Mutating a minibinder against a rhodanese-like protein

The target is a rhodanese-like domain-containing protein from Actinomycetes: MGDGVAPEELAAVQAGGALVVDIRPVEQRRREGELPGAVVVDRNVLEWRLDPTSPYRLPGADDAERRVVLVCNEGYGSSLAAHTLQQLGLVNATDLCGGYQAWLAVRG

The starting minibinder: MAKRKKRERKISEEALYRIKSRALRRLAEETGTGPYFQDPEVTEEFFSEVDEEIEELPDIDDPEQIKAAVKRVFEPFMRRLLRRLQ

In silico complex, binder last:
């Protein structure tokens, strides 16, 4: 099994305390819908906003061991971004397999 | 051949994100403006303007020119943003 979260598991993973971060551009989210409960972060500032030492970090990003699930539209960009965050010390960073579109398909 | 002004980029998207992000982070830390960039609509607007500036560079793959483009966009952007928030 890979490191990503299956779409069917996302709600349980979030309820278990994972930080779910939606990195999709605004226009895509407006067109295709929001992911409930996700924190939105522009991909260009992702490393900055998830750096536990940054004074401008996301609320709740002060723990480098917290599970973080990145969401892009189809899973390709988020997989690369998760790998980058792991290299920066966020050892439990991962992504949503198949992205927002895969989640949308199983929701219904 | 009346092709659009799309330029082929040799650096990866990931490298470009890193250069742009770190340039803004330095500027925001130096000026105390980081709180404004916590709003994803603000950051997206800012980087849309940066991307336009980068397309005009003599070398769109040069990290120093990219950093300079971020800096050139920063002050006018902040001026417009602050006026808008009055």
């Amino acid at each position: 099994m890979g490191d990503g979260v299956a779409p069917e598991e996302l709600a349980a993973v979030q309820a278990g305390g994972a930080l779910v971060v939606d990195i999709r551009p605004v226009e895509q989210r407006r067109r295709e819908g929001e992911l409930p409960g996700a924190v939105v972060v522009d991909r260009n500032v992702l490393e900055w906003r998830l750096d536990p030492t940054s004074p401008y970090r996301l609320p709740g990003a002060d723990d480098a061991e917290r599970r973080v699930v990145l969401v892009c539209n189809e899973g390709y960009g988020s997989s690369l971004a998760a790998h980058t965050l792991q290299q920066l010390g966020l050892v439990n960073a991962t992504d949503l397999c198949g992205g927002y579109q895969a989640w949308l398909a199983v929701r219904g | 051949m009346a092709k659009r002004k799309k330029r082929e980029r040799k650096i990866s998207e990931e490298a470009l994100y890193r250069i742009k992000s770190r340039a803004l982070r330095r500027l925001a830390e130096e000026t105390g403006t980081g709180p404004y960039f916590q709003d994803p609509e603000v950051t997206e607007e800012f980087f849309s303007e940066v991307d336009e500036e980068i397309e005009e560079l003599p070398d769109i793959d040069d990290p120093e020119q990219i950093k300079a483009a971020v800096k050139r966009v920063f002050e006018p952007f902040m001026r417009r943003l602050l006026r808008r928030l009055q």

Every structure and binding outcome here comes from prediction; none is measured.

1. Problem: Binder Lys3, in a loop, has no steady contact, while Thr43, in helix 3, rests against target Asp42 and Val45. Should Lys3→Arg + Thr43→Ala be considered a predicted downgrade from the starting design? Solution: No, it is a predicted upgrade, and both mutations carry forward. Ala43 keeps the same partners, and binder Glu41 gains contact with target Val26. A smaller side chain may fit better at 43, though neither mutation is tested alone.

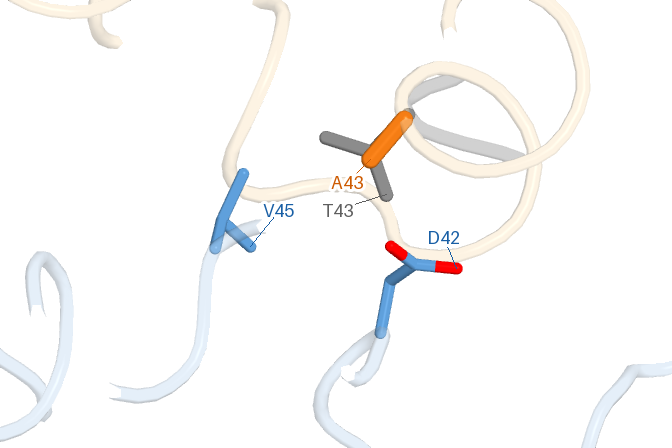
Thr43→Ala beside target Asp42 and Val45, with the old side chain gray, the new one orange and target residues blue. Only one of the repeated predictions is pictured each time, with dashes for its possible hydrogen bonds; the text goes by what most predictions agree on, which may be fewer bonds.

2. Problem: Binder Glu14, in helix 1, hydrogen-bonds to target Thr84. In helix 3, Glu44 meets target Pro25 and Val26, and Phe47 covers target Asn44 and Val45. True or false: Glu14→Ala + Glu44→His + Phe47→Tyr weakens predicted binding. Solution: True, greatly, and the variant is dropped. No reliable binding arrangement emerges, so the contacts cannot show which mutation is responsible.

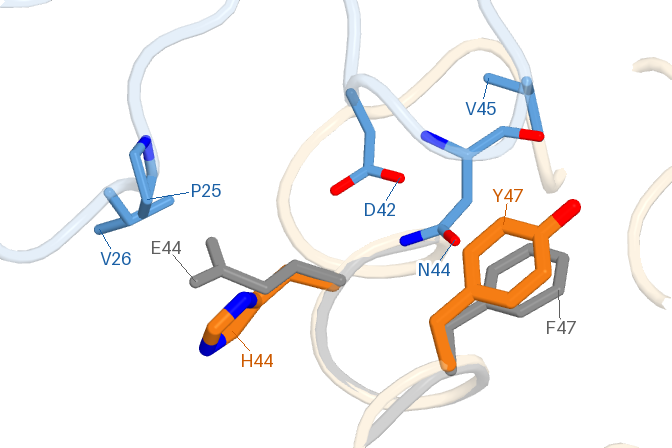
Glu44→His + Phe47→Tyr laid onto the earlier pose, with target Pro25, Val26, Asp42, Asn44 and Val45.

3. Problem: Does Phe47→Tyr alone, changing the binder ring that lies against target Asn44 and Val45, sacrifice predicted binding strength? Solution: Yes, the predicted loss is large. Again the binder cannot be placed with confidence. Tyrosine adds only a hydroxyl, which suggests that this site lacks either the room or a hydrogen-bond partner for it.

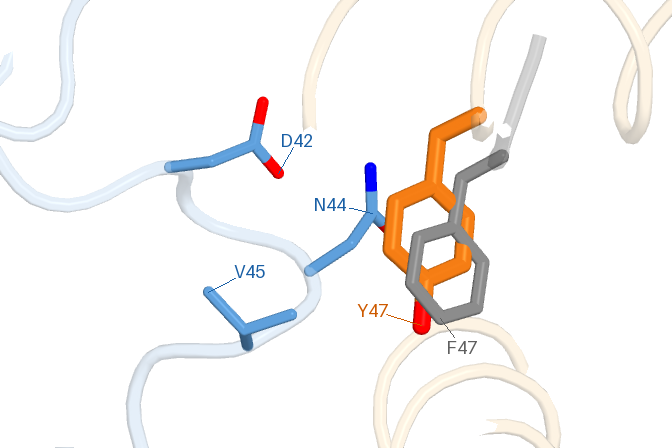
Phe47→Tyr beside target Asp42, Asn44 and Val45.

4. Problem: Binder Ser21, in helix 1, hydrogen-bonds to the backbone of target Asn44. Glu41, in helix 3, touches target Val26 and forms a salt bridge with target Arg30. Is Ser21→Glu + Glu41→Ala predicted to bind less well than the best design so far? Solution: Yes, far less well in the model. Ala41 loses both contacts, while Glu21 lies against target Trp48, near target Asp51. Repulsion between these acids may compound the lost bonds.

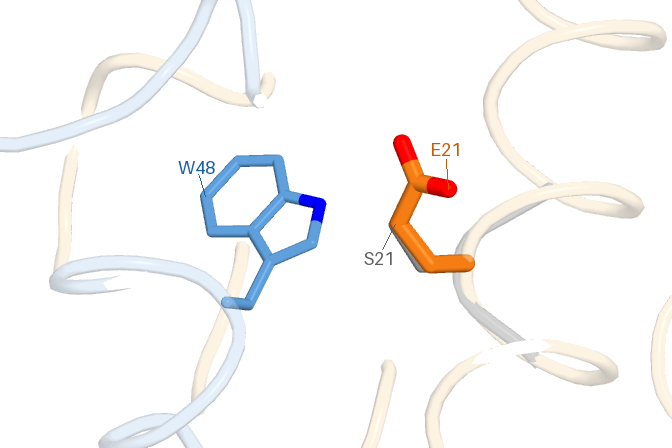
Ser21→Glu beside target Trp48, with the old binder laid onto the new pose.

5. Problem: Binder Pro40, in helix 3, sits against the target's Val40. Would the Pro40→Val variant be expected to outcompete the best design so far? Solution: No, it is predicted to lose heavily. The new valine only grazes target Val45, and the binder shifts. Its Glu14 reaches target Gln87 and Leu88, its Tyr17 trades target Arg43 and Asn44 for Glu47, and its Ser21 loses the hydrogen bond. Proline's rigidity may help seat this version of the binder.

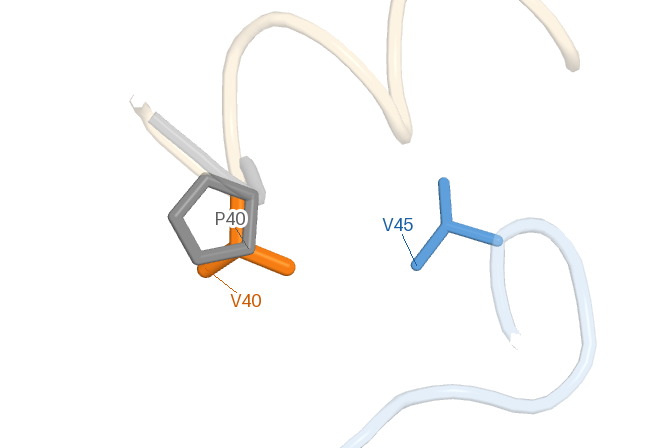
Pro40→Val beside target Val45, with the old binder laid onto the new pose.

6. Problem: Binder Pro35, in helix 2, leans on target Tyr56. Should Pro35→Glu count as a predicted downgrade? Solution: No, it is a predicted upgrade and becomes the best design so far. Glu35 hardly reaches target Tyr56, while binder Glu14 gains a salt bridge with target Arg43, despite also nearing the acidic target Glu47. A subtle adjustment across the interface may help, since the local contact does not explain the gain.

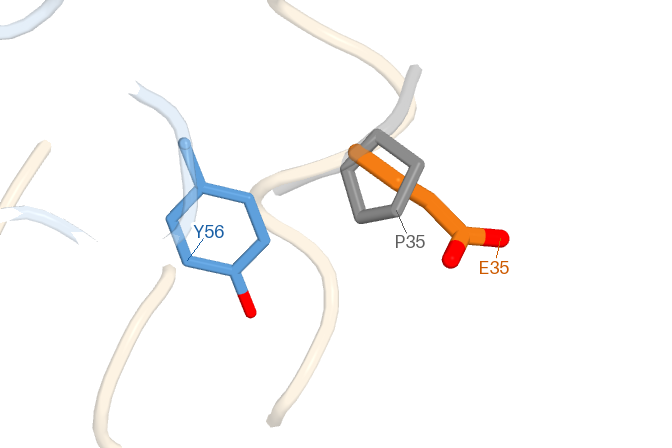
Pro35→Glu beside target Tyr56.

7. Problem: Binder Tyr17, in helix 1, lies along target Arg43 and Asn44. Ala43 meets target Asp42 and Val45, and Phe47 meets target Asn44 and Val45. True or false: Tyr17→Lys + Ala43→Glu + Phe47→Met lowers predicted affinity. Solution: True, by a wide margin, with no dependable placement on the target. Removing two aromatic rings and putting an acid near target Asp42 could each contribute.

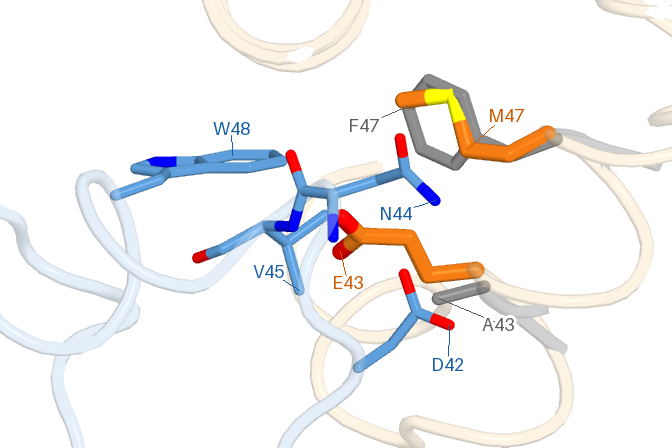
Ala43→Glu + Phe47→Met laid onto the earlier pose, with target Asp42, Asn44, Val45 and Trp48.

8. Problem: Binder Ser21 bonds to the backbone of target Asn44, Leu24 in helix 1 touches target Trp48, and Pro40 touches target Val40. Does Ser21→Gly + Leu24→Phe + Pro40→Val sacrifice modelled binding strength? Solution: No, modelled strength improves, and all three carry forward. Gly21 gives up the hydrogen bond, Phe24 spans target Val45 and Trp48, and binder Val40 meets target Val40 and Val41. Binder Phe37 gains contact with target Trp48 as Ala28 loses it. Since Pro40→Val alone fares badly, its effect appears to depend on one or both helix 1 mutations.

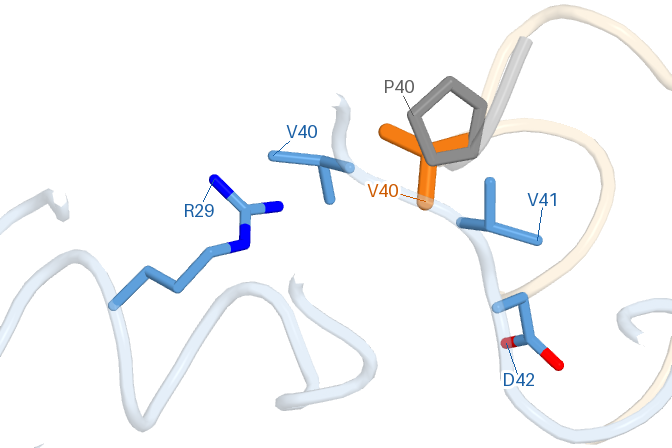
Pro40→Val beside target Arg29, Val40, Val41 and Asp42.

9. Problem: Binder Phe24 covers target Val45 and Trp48, Glu35 skims target Tyr56, and Phe47 covers target Asn44 and Val45. Is Phe24→His + Glu35→Ser + Phe47→Gln expected to bind less well than the best design so far? Solution: Yes, predicted binding is far weaker. Ser35 contacts target Tyr56, and His24 and Gln47 keep target Trp48 and Asn44 respectively, but both lose target Val45. Uncovering that hydrophobic side chain is a likely cost.

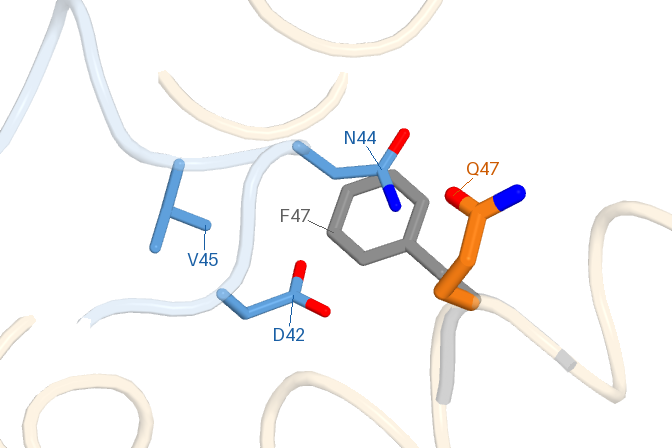
Phe47→Gln beside target Asp42, Asn44 and Val45.

10. Problem: Binder Glu14 pairs with target Arg43, touches target Leu80 and hydrogen-bonds to target Thr84. Would Glu14→Arg be expected to outcompete the best design so far? Solution: No, it is predicted to fall far behind, and no convincing complex forms. Reversing the charge probably turns attraction to target Arg43 into repulsion.

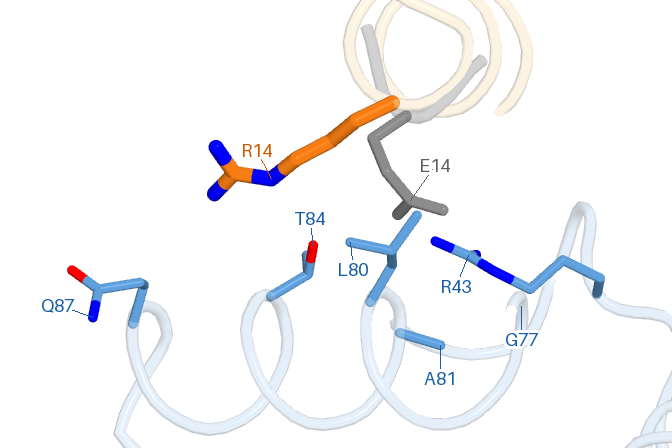
Glu14→Arg laid onto the earlier pose, with target residues including Arg43, Leu80 and Thr84.

11. Problem: Binder Arg18, in helix 1, has no steady partner. Glu44 hydrogen-bonds to the backbone of target Val26 and lies against target Asp42. Is Arg18→Lys + Glu44→Ala a predicted downgrade? Solution: No, it is essentially a lateral move in the model and is not kept. Ala44 makes only faint contact, while Lys18 reaches target Thr84 and binder Arg22 pairs with target Glu47. These gains, or relief from repulsion by target Asp42, may offset the lost bond.

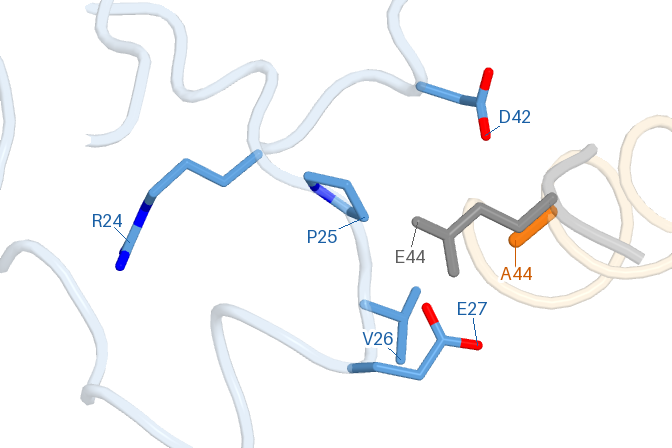
Glu44→Ala beside target Arg24, Pro25, Val26, Glu27 and Asp42.

12. Problem: Binder Glu8, in a loop, has no lasting contact, Gly21 brushes target Asn44, and Glu44 engages target Val26 and Asp42. True or false: Glu8→Lys + Gly21→Ser + Glu44→Arg weakens predicted binding. Solution: True, severely. Ser21 regains its bond to target Asn44, and Arg44 exchanges the backbone bond for a salt bridge with target Glu27, but binder Val40 leaves target Val40. As in variant 5, binder Ser21 and Val40 may be a poor combination, although Arg44 could also be responsible.

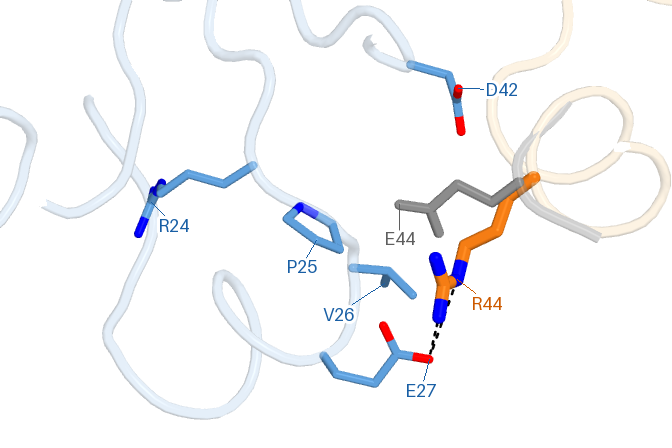
Glu44→Arg beside target Arg24, Pro25, Val26, Glu27 and Asp42.

13. Problem: Binder Arg18 makes no consistent contact with the target. Does Arg18→His sacrifice computed binding strength? Solution: No, computed strength is preserved, and the best design so far stays unchanged. Histidine finds no steady partner either, suggesting that this position contributes little.

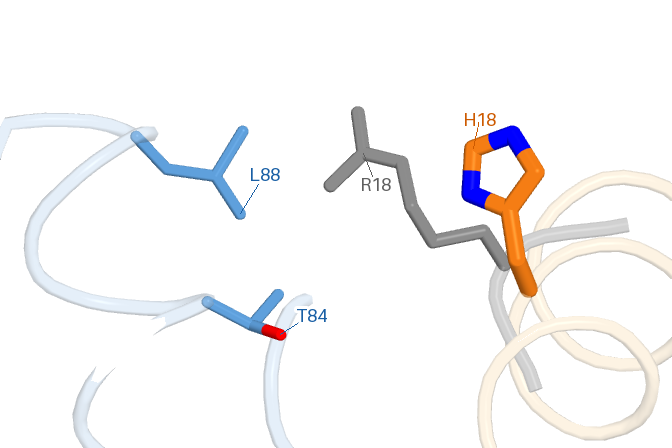
Arg18→His with target Thr84 and Leu88.

14. Problem: Binder Lys20, in helix 1, hydrogen-bonds to target Asn44, and Ala43 now only skims target Asp42 and Val45. Is Lys20→Tyr + Ala43→Phe predicted to bind less well than the best design so far? Solution: Yes, far less well, and the model offers no trustworthy placement. Two bulky rings may crowd this stretch of the target while removing lysine's bond, but their effects cannot be separated.

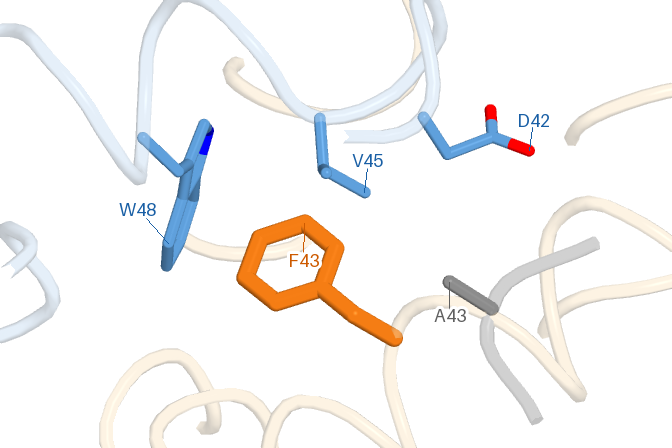
Ala43→Phe beside target Asp42, Val45 and Trp48.

15. Problem: Binder Phe37, in helix 2, rests on target Trp48. Would Phe37→Glu be expected to outcompete the best design so far? Solution: No, it is predicted to lose badly. Glu37 holds no steady contact and the binder shifts, its Tyr17 leaving target Asn44 and its Lys20 losing the hydrogen bond there. The phenyl ring probably helps position the helices around target Trp48, a role that a charged side chain fills poorly.

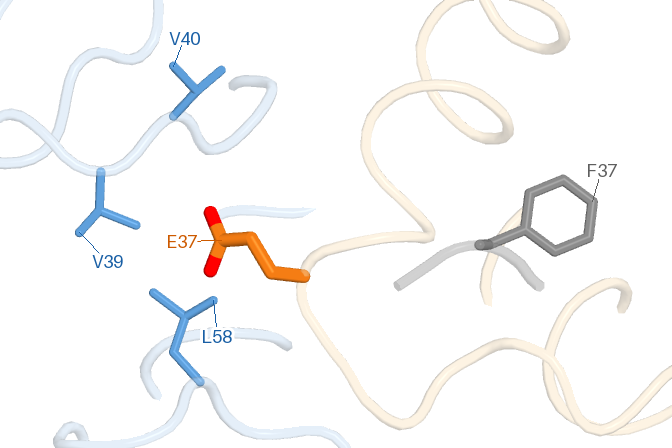
Phe37→Glu with target Val39, Val40 and Leu58, the old binder laid onto the new pose.

16. Problem: Binder Glu41 now lacks a steady partner, while Phe47 covers target Asn44 and Val45. Should Glu41→Asp + Phe47→Val be considered a predicted downgrade? Solution: Yes, a large predicted downgrade. Asp41 remains unengaged, and Val47 touches target Asn44 but not Val45. Valine's shorter reach is the likelier cause, suggesting that hydrophobicity alone is not enough here.

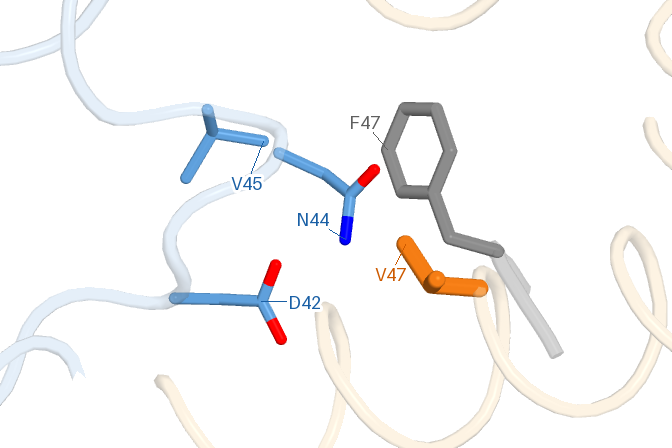
Phe47→Val beside target Asp42, Asn44 and Val45.

17. Problem: Binder Tyr17 lies across target Arg43 and Asn44. True or false: with Tyr17→Glu, predicted binding falls below that of the best design so far. Solution: True, it is predicted to bind less well. Glu17 forms a salt bridge with target Arg43, and binder Arg22 forms another with target Glu47, but position 17 loses target Asn44. The charge pairs apparently do not replace the ring's broad contact.

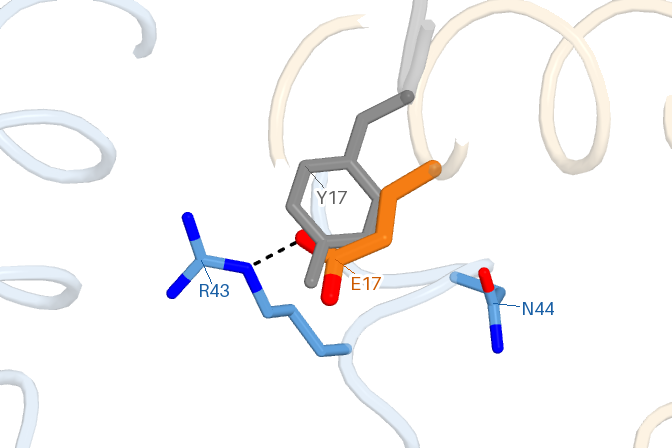
Tyr17→Glu beside target Arg43 and Asn44.

18. Problem: Binder Arg18 has no regular partner, while Arg25, also in helix 1, touches target Trp48 and pairs with target Asp51. Does Arg18→His + Arg25→Ala sacrifice predicted binding strength? Solution: No, predicted strength is about the same, and the variant is not adopted. His18 stays unengaged, and Ala25 still touches target Trp48. The lost salt bridge seems dispensable.

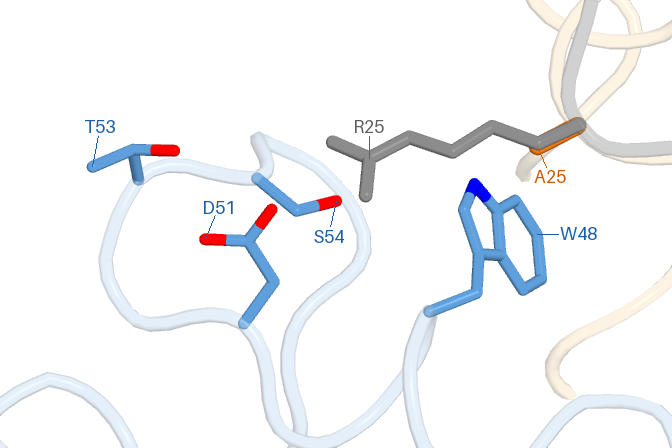
Arg25→Ala beside target Trp48, Asp51, Thr53 and Ser54.

19. Problem: Binder Lys20 hydrogen-bonds to target Asn44, and Glu29, further along helix 1, grazes target Trp48. Is Lys20→Ser + Glu29→Gly expected to bind less well than the best design so far? Solution: Yes, predicted binding is much weaker. Ser20 scarcely reaches target Asn44, Gly29 has no steady contact, and binder Arg25 loses its salt bridge. The missing hydrogen bond may matter, and glycine may also loosen the helix.

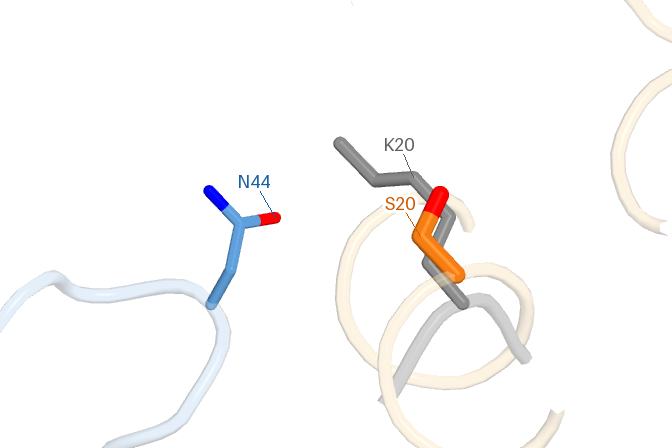
Lys20→Ser beside target Asn44.

The best design overall is variant 8: MARRKKRERKISEEALYRIKGRAFRRLAEETGTGEYFQDVEVAEEFFSEVDEEIEELPDIDDPEQIKAAVKRVFEPFMRRLLRRLQ

It carries Lys3→Arg + Ser21→Gly + Leu24→Phe + Pro35→Glu + Pro40→Val + Thr43→Ala. Its interface is confidently modelled, and it is predicted to bind far better than the starting design.

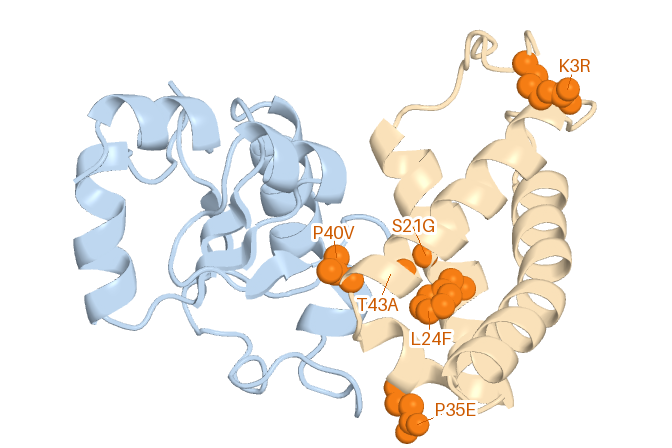
The final complex, with the target pale blue, the binder pale orange and side chains that differ from the start as orange spheres.

The predictions favor aromatic cover over target Asn44, Val45 and Trp48, supplied by binder Tyr17, Phe24, Phe37 and Phe47. Single mutations support the rings at 17, 37 and 47, whereas Phe24 is judged only in combinations. Beside this patch, they favor an acid at binder position 14, facing target Arg43 and Thr84, and probably lysine at 20 to reach target Asn44. A small residue seems to suit binder position 43, and valine at 40 is favored only alongside Gly21 and Phe24.

Binder positions 18 and 25 appear tolerant, as does 44 toward alanine when Lys18 is present. The predictions disfavor arginine at 14, acids at 17 or 37, and even an added hydroxyl at 47; less certainly, they disfavor bulk or negative charge at 21 and 43. Overall, they favor keeping the aromatic contacts intact over adding salt bridges.